Designing a minibinder against Legionellales dihydrofolate reductase

The binder covers a surface of helices and loops on dihydrofolate reductase from Legionellales, where leucine, isoleucine and phenylalanine side chains lie among polar and charged ones. All structures and binding effects described here are computed predictions, with no laboratory measurement behind them.

Target sequence: MTTISLIAAIDESGGLGINNQLLCHLPADLQHFKSITMGKPIIMGRKTFDSIGKPLPGRLNIVLSRSLSFIDGVHVLDSLEKAIEYTAGHDEIMIIGGAVLFNDAIDKASSLYITHIHHQFAADVFFPKIDKSVWHCQNEQFRHQDEKNKHDMTFCFYERKH

Starting binder, 92 residues: GIVHIRARYEDGSTKEAVIDLDERTVDITTTYYLEPGGPPKQTFRTIPLPEDFDLEELKENPDYADALLGSYAVPLEVEVIDPDGNEYIFEY

Predicted structure:
């Protein structure tokens, strides 16, 4: 059975982004993202792909869109269900955003990789509420800000209790 | 005025932005390669310049520049050219 995981960085209010952009790129969080996702299928919405602008190397890139034409280096599918079916041979698949896809997928997921950024930004899109009656934080690692990472962060790994 | 941002990444890809401060637009071109030595591939994106855009922060903070570009990777280098032609180069 393939593990379905979500990965996101969120602020103190659960904010993911503003104006179709991430709130902040923190190099340590980007390295954590790369470390967790490398070698795994990554599934994203069209707006997230447009923001990235290219396939991420070393990973099977799947973009969900019903209207998207062919993209070099990307597998385009028209639903999350088809993406899950397509990746059935993999141990873990990573849903990387955006907010609409996170909301659609969280009930199907068994794991969440959440970076809690200890700051509040202006945001217009939000990660689904992480209901503590459903999700248990199995591991967390605090990371201090530094000259290149302007905010404290906590990397949390959540597993579904059931 | 016109501001230019260019980011270069480990995989040989680049993101380049042209910011039009008067029209308040950001035109982003991403150039990437599916294989070493292969032909370049490009995507294009236009977004509105954020209302809280701060040119002075852009000149001082490469993370601010990289966030505007929307990258999911740490760049090797970010270059900013302000409307007066001054260059600001940041290495990671």
């Amino acid at each position: 059975m393939t593990t379905i995981s979500l990965i996101a960085a969120i602020d103190e209010s659960g904010g993911l982004g503003i104006n179709n952009q991430l709130l902040c790129h923190l190099p340590a969080d980007l390295q954590h993202f790369k470390s967790i996702t490398m070698g795994k299928p990554i599934i994203m919405g069209r707006k997230t792909f447009d923001s990235i602008g290219k396939p991420l190397p070393g990973r099977l890139n799947i973009v969900l869109s019903r209207s998207l034409s062919f993209i070099d280096g990307v597998h385009v599918l028209d639903s999350l269900e088809k993406a899950i079916e397509y990746t059935a041979g993999h141990d873990e698949i990573m849903i990387i955003g955006g907010a609409v896809l996170f909301n659609d997928a969280i009930d199907k997921a068994s794991s969440l990789y959440i970076t809690h950024i200890h700051h509040q930004f202006a945001a217009d899109v939000f990660f689904p509420k992480i209901d503590k009656s459903v999700w248990h934080c199995q591991n967390e690692q605090f990371r201090h800000q530094d000259e290149k990472n302007k905010h404290d962060m906590t990397f949390c790994f959540y597993e579904r209790k059931h | 005025g016109i501001v230019h941002i260019r980011a270069r990444y480990e995989d040989g890809s680049t993101k380049e932005a042209v910011i039009d401060l008067d029209e308040r637009t950001v035109d982003i071109t991403t150039t990437y390669y599916l294989e070493p030595g292969g032909p370049p591939k490009q995507t294009f994106r236009t977004i509105p310049l954020p209302e809280d855009f701060d040119l002075e922060e852009l000149k001082e903070n490469p993370d601010y520049a990289d966030a505007l570009l929307g990258s999911y990777a740490v760049p090797l280098e970010v270059e900013v050219i302000d409307p007066d032609g001054n260059e600001y180069i940041f290495e990671y």

Each round makes swaps in the template, the best binder so far, and is judged against it. Swapped positions always belong to the binder.

1. Q: What does K41N/Y92Q do? A: The modelled interface is about as good as before, so the template stays. On strand 4, N41 gives up the salt bridge to target D72, while the terminal Q92 gains a hydrogen bond to target K148. These effects may offset each other.

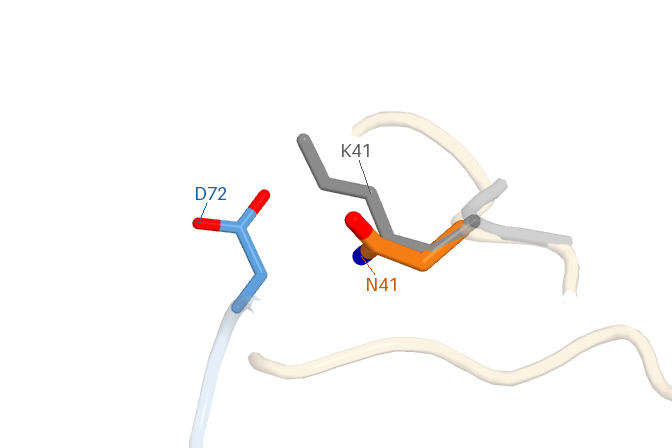
K41N beside target D72, with the old side chain gray, the new one orange and the target blue. The close-ups each come from a single predicted structure, whose polar contacts are dashed; only those that persist from model to model count as bonds in the text.

2. Q: How does R45P/Y72F fare? A: It is a predicted loss. Proline in strand 4 drops arginine's hydrogen bond to the backbone of target N20. Loop residue 72, stripped of its hydroxyl, trades target L22 for L56. Proline often disturbs strands, but either swap could be responsible.

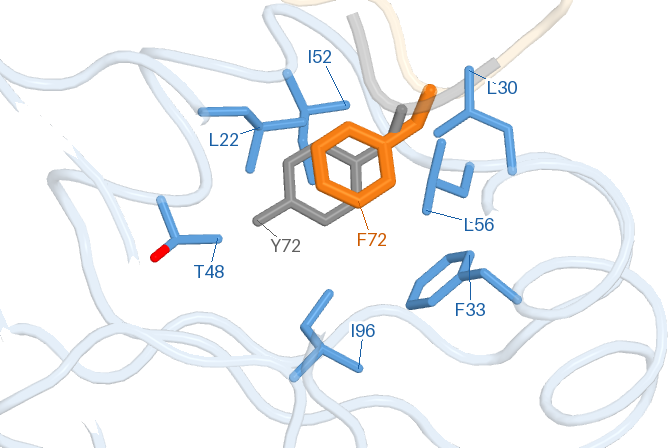
Y72F among target L22, F33, I52 and L56.

3. Q: What about D11S/I47V/V74L? A: This is expected to be a much weaker binder. In the loops, S11 loses the salt bridge to target K54, and L74 keeps target P27 but leaves L30. Position 47 had little contact to lose. The missing charge is a plausible cause, though not isolated.

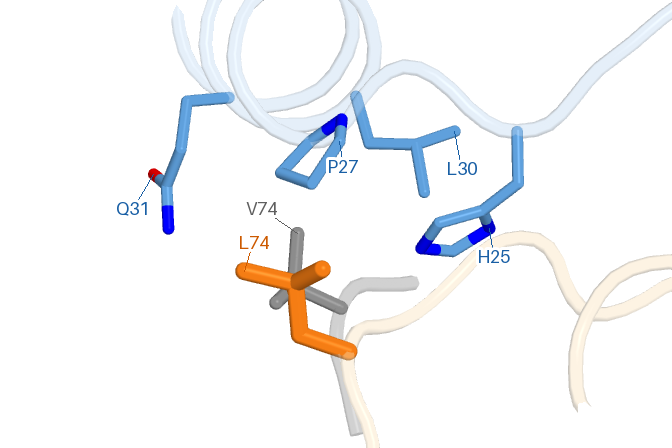
V74L near target H25, P27, L30 and Q31.

4. Q: Where does K41H/D63N lead? A: The modelled interface improves, and this becomes the template. H41 holds target D72 by a hydrogen bond instead of a salt bridge. In helix 2, N63 moves from target H25 to P27 and hydrogen-bonds to the backbone of target K148, perhaps because an amide can donate where aspartate cannot. Either swap may contribute.

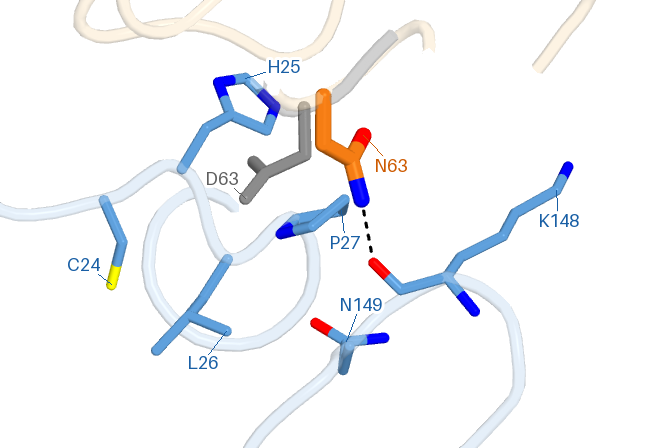
D63N with target H25, P27 and K148.

5. Q: What follows from D66N/Y72W? A: A predicted gain follows, and both swaps are carried forward. N66 in helix 2 loses its hydrogen bond to target H25. W72 retains target L22, F33 and I52 and exchanges L56 for T48 and I96. The larger ring probably fills this hydrophobic patch better, although it is not tested alone.

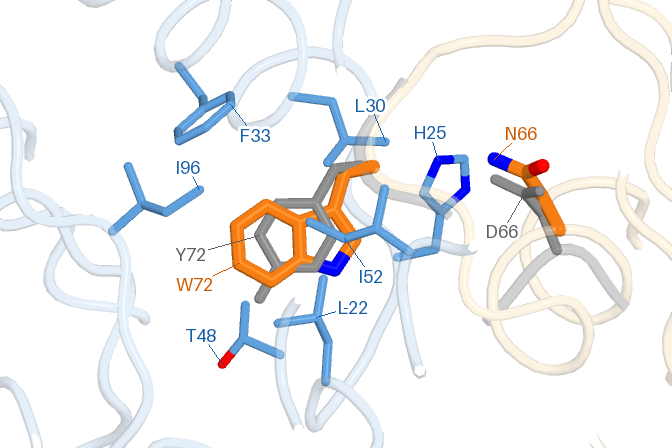
Y72W and D66N with target H25, F33, T48 and I96.

6. Q: How does E10R/I47L/W72Y compare? A: It is far inferior by the score. Reversing the charge at loop position 10 removes the salt bridge to target K34, and tyrosine falls short of target T48 and I96. L47 now rests against target Q21, apparently too little compensation.

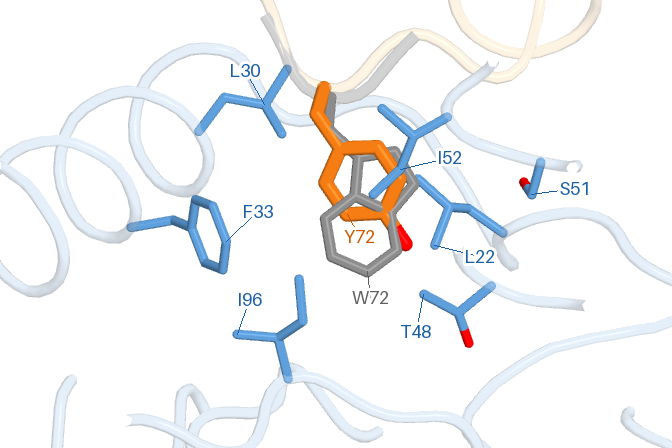
W72Y among target L22, F33, T48 and I96.

7. Q: And N63D/L68F/G70P? A: The modelled interface deteriorates sharply. D63 forms a salt bridge with target K150 but abandons H25, P27 and K148. F68 in helix 2 loses its backbone hydrogen bond to target Q21, which P70 now leans on. Replacing flexible glycine with proline may strain the loop.

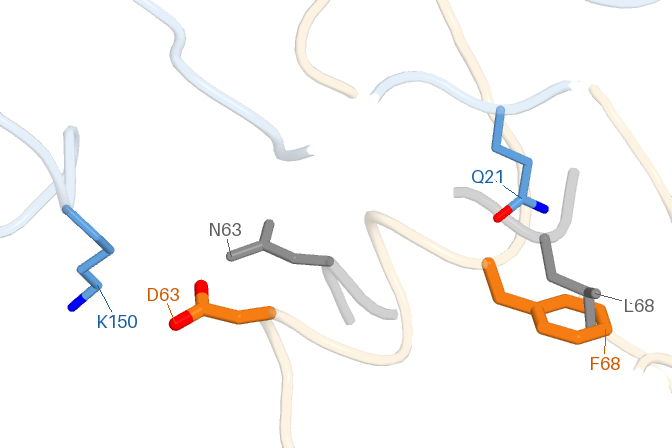
N63D and L68F near target Q21 and K150, with the old binder overlaid on the new pose.

8. Q: What comes of G12D/S71A? A: Predicted binding is essentially unchanged, and the template stands. Position 12 in strand 2 makes no lasting contact in either form. Loop residue A71 gains a backbone hydrogen bond to target H25, without evident benefit.

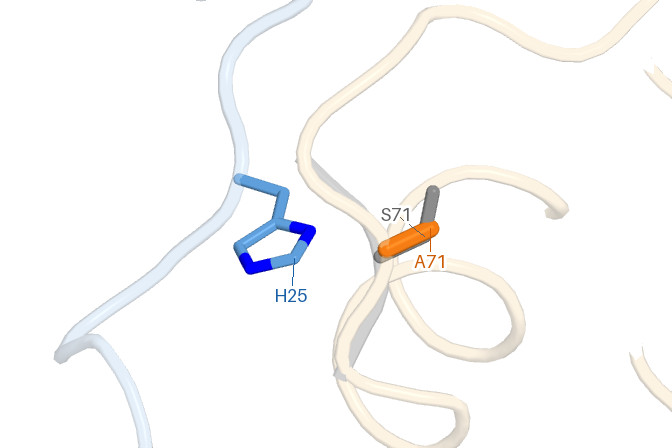
S71A beside target H25.

9. Q: What if the pair is G70S/S71A? A: The score is about level, so neither swap is kept. Where glycine only grazed the target, S70 hydrogen-bonds to target S51, while A71 makes only faint contact. The contacts do not explain why the added bonds bring nothing.

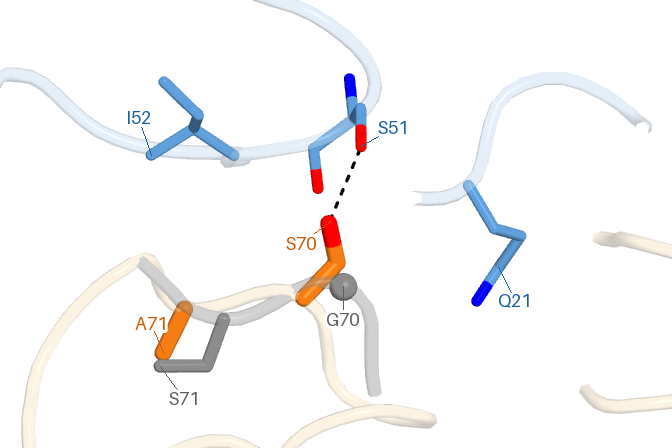
G70S and S71A near target Q21, S51 and I52.

10. Q: How does Y32E/L69H turn out? A: It brings a large predicted loss, and the binder can no longer be placed reliably. In the template, Y32 on strand 3 lies against target K54 and P55 and hydrogen-bonds to the backbone of D72, while L69 in helix 2 merely brushes target S51. Losing the ring may matter, as may disturbing the helix.

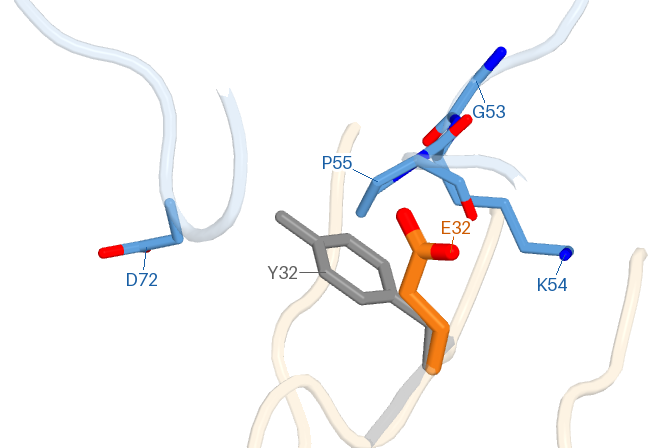
Y32E near target K54, P55 and D72, with the variant overlaid on the earlier pose.

11. Q: What happens with Y32L/L68Q? A: A much weaker binder is expected, again with an uncertain pose. Leucine is hydrophobic but lacks the ring and hydroxyl that tyrosine offered target K54, P55 and D72. L68, whose backbone bonded to target Q21, changes too, so the cause stays open.

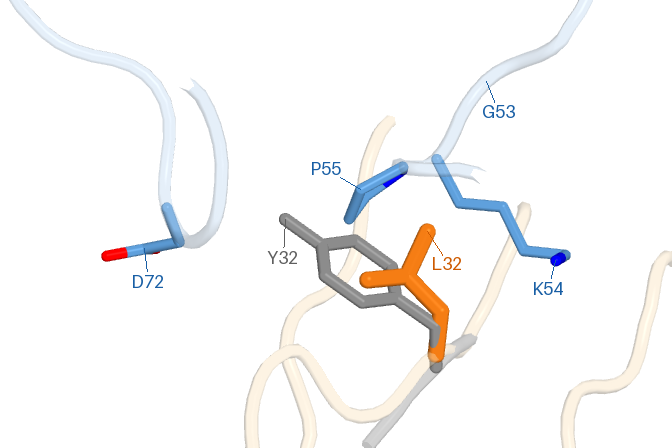
Y32L near target K54, P55 and D72, superimposed on the earlier pose.

12. Q: What is the effect of L69N/S71L/W72I? A: The predicted loss is large. N69 and L71 remain at the fringe of the interface. Of tryptophan's partners, I72 keeps only target I52, which suggests that a smaller hydrophobic side chain cannot span the patch.

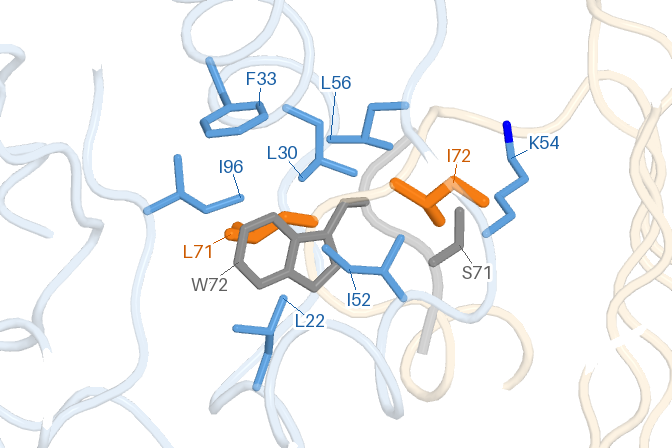
W72I and S71L among target L22, L30, F33 and I52.

13. Q: Where does D11T/L69G land? A: It is far inferior by the score, with no dependable pose to inspect. Threonine lacks the charge that paired D11 with target K54. L69 hardly met the target, but glycine there could loosen helix 2.

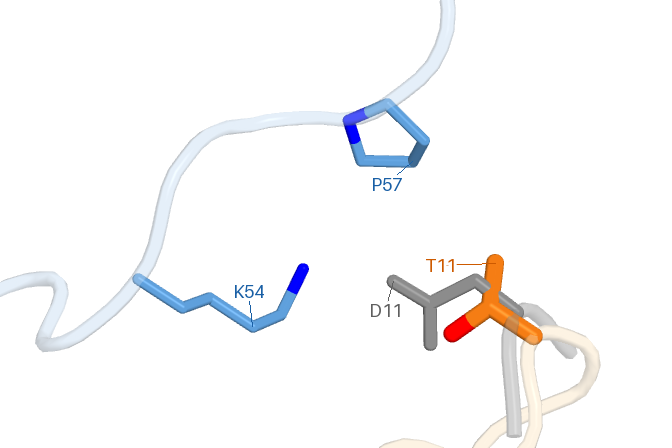
D11T near target K54 and P57, with the variant placed on the earlier pose.

14. Q: What about H41K/A73S/V74L? A: This is expected to be a stronger binder and becomes the template. K41 restores the salt bridge to target D72. Loop residue S73 adds a hydrogen bond to target K54, and L74 extends valine's packing on target P27 and L30 to Q31. V74L also appears in round 3, so its worth may depend on the accompanying residues.

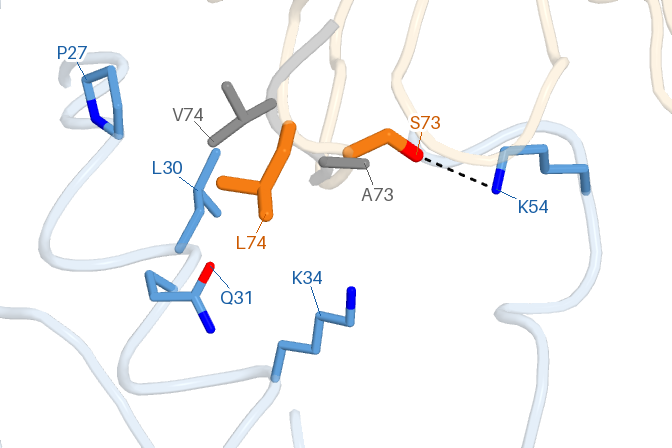
V74L and A73S with target P27, L30, Q31 and K54.

15. Q: How does Y64F/N66F/G70P do? A: The modelled interface deteriorates badly. Position 64 stays off the target and position 70 only skims it. F66 adds a backbone hydrogen bond to target H25, but binder N63 loses its hold on that residue. G70P is shared with round 7, making loop stiffness a suspect.

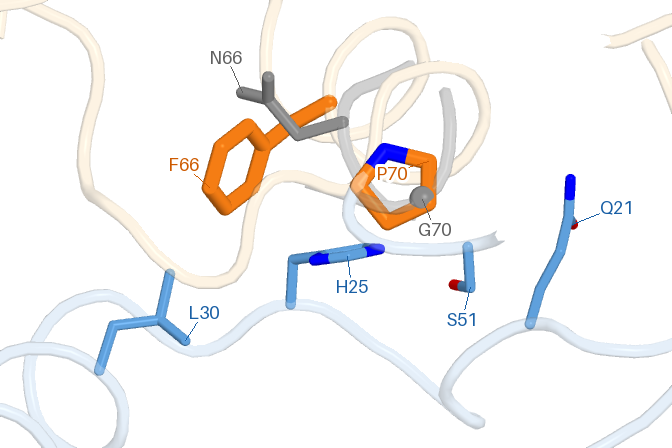
G70P and N66F near target Q21, H25 and S51.

16. Q: What does K15N/R45N/S71Y bring? A: It brings a steep predicted loss and a shifted pose. N15 on strand 2 loses the hydrogen bond to the backbone of target I52, and N45 trades bonds to target N20 and Q21 for the backbone of D50. Asparagine may be too short at both sites. Bulky Y71 loses serine's backbone bond to target H25.

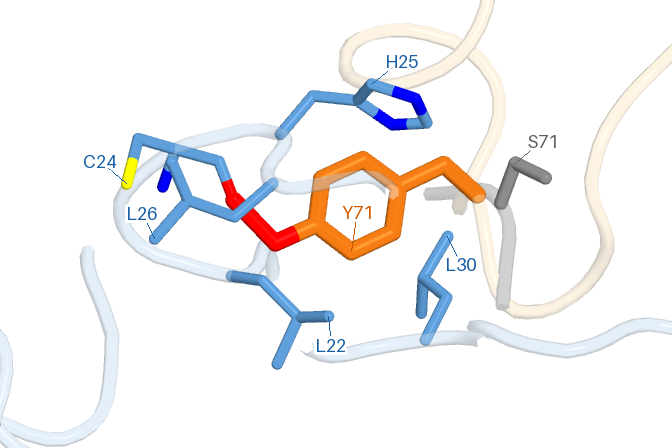
S71Y among target L22, H25 and L30.

17. Q: And E10Q/L74F? A: A far weaker binder is expected. Neutral Q10 loses the salt bridge to target K34, echoing round 6. F74 keeps target P27 but leaves L30 and Q31, perhaps because its rigid ring fits less well.

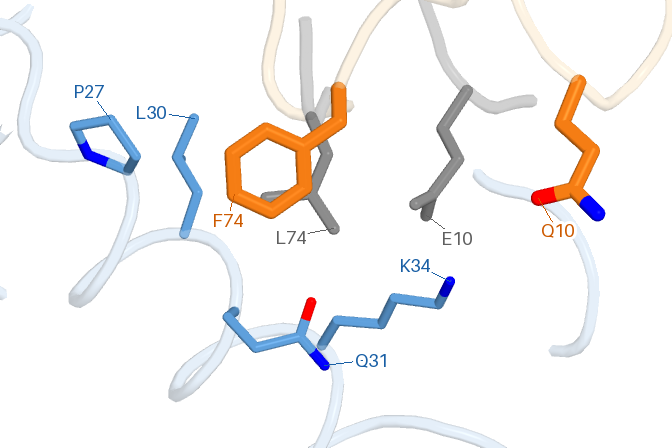
L74F and E10Q with target P27, L30, Q31 and K34.

The best design is the template from round 14. It carries D63N/D66N/Y72W/A73S/V74L and is far superior to the start by the score, with a confidently modelled interface.

Final sequence: GIVHIRARYEDGSTKEAVIDLDERTVDITTTYYLEPGGPPKQTFRTIPLPEDFDLEELKENPNYANALLGSWSLPLEVEVIDPDGNEYIFEY

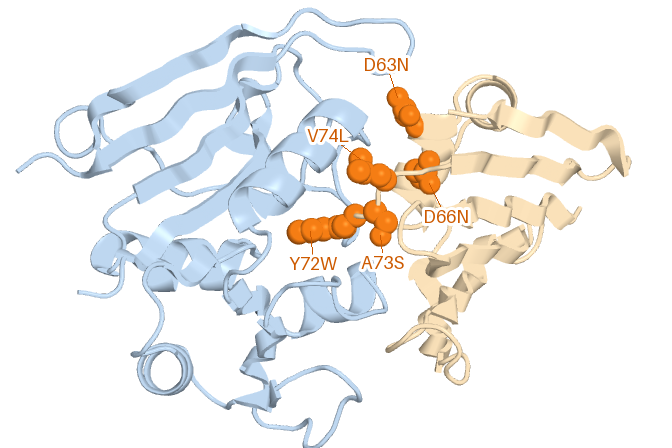
The final complex, with the target pale blue, the binder pale orange and side chains that differ from the start as orange spheres.

What does this target want? Because swaps come in groups, each preference is an inference. The predictions favor a large aromatic residue at binder position 72, with tryptophan spanning target L22, F33, T48, I52, L56 and I96. Nearby, they favor a small hydrogen-bonding residue at 73, an aliphatic one at 74, and asparagine at 63 to engage the backbone of target H25 and K148.

Around that core, they favor acids at binder positions 10 and 11 facing target K34 and K54, tyrosine at 32, lysine or histidine at 41 facing target D72, and long basic side chains at 15 and 45 that reach the target's backbone. They disfavor designs that remove those acids, shrink 72, put phenylalanine at 74, introduce proline at 45 or 70, or replace binder L68 or L69.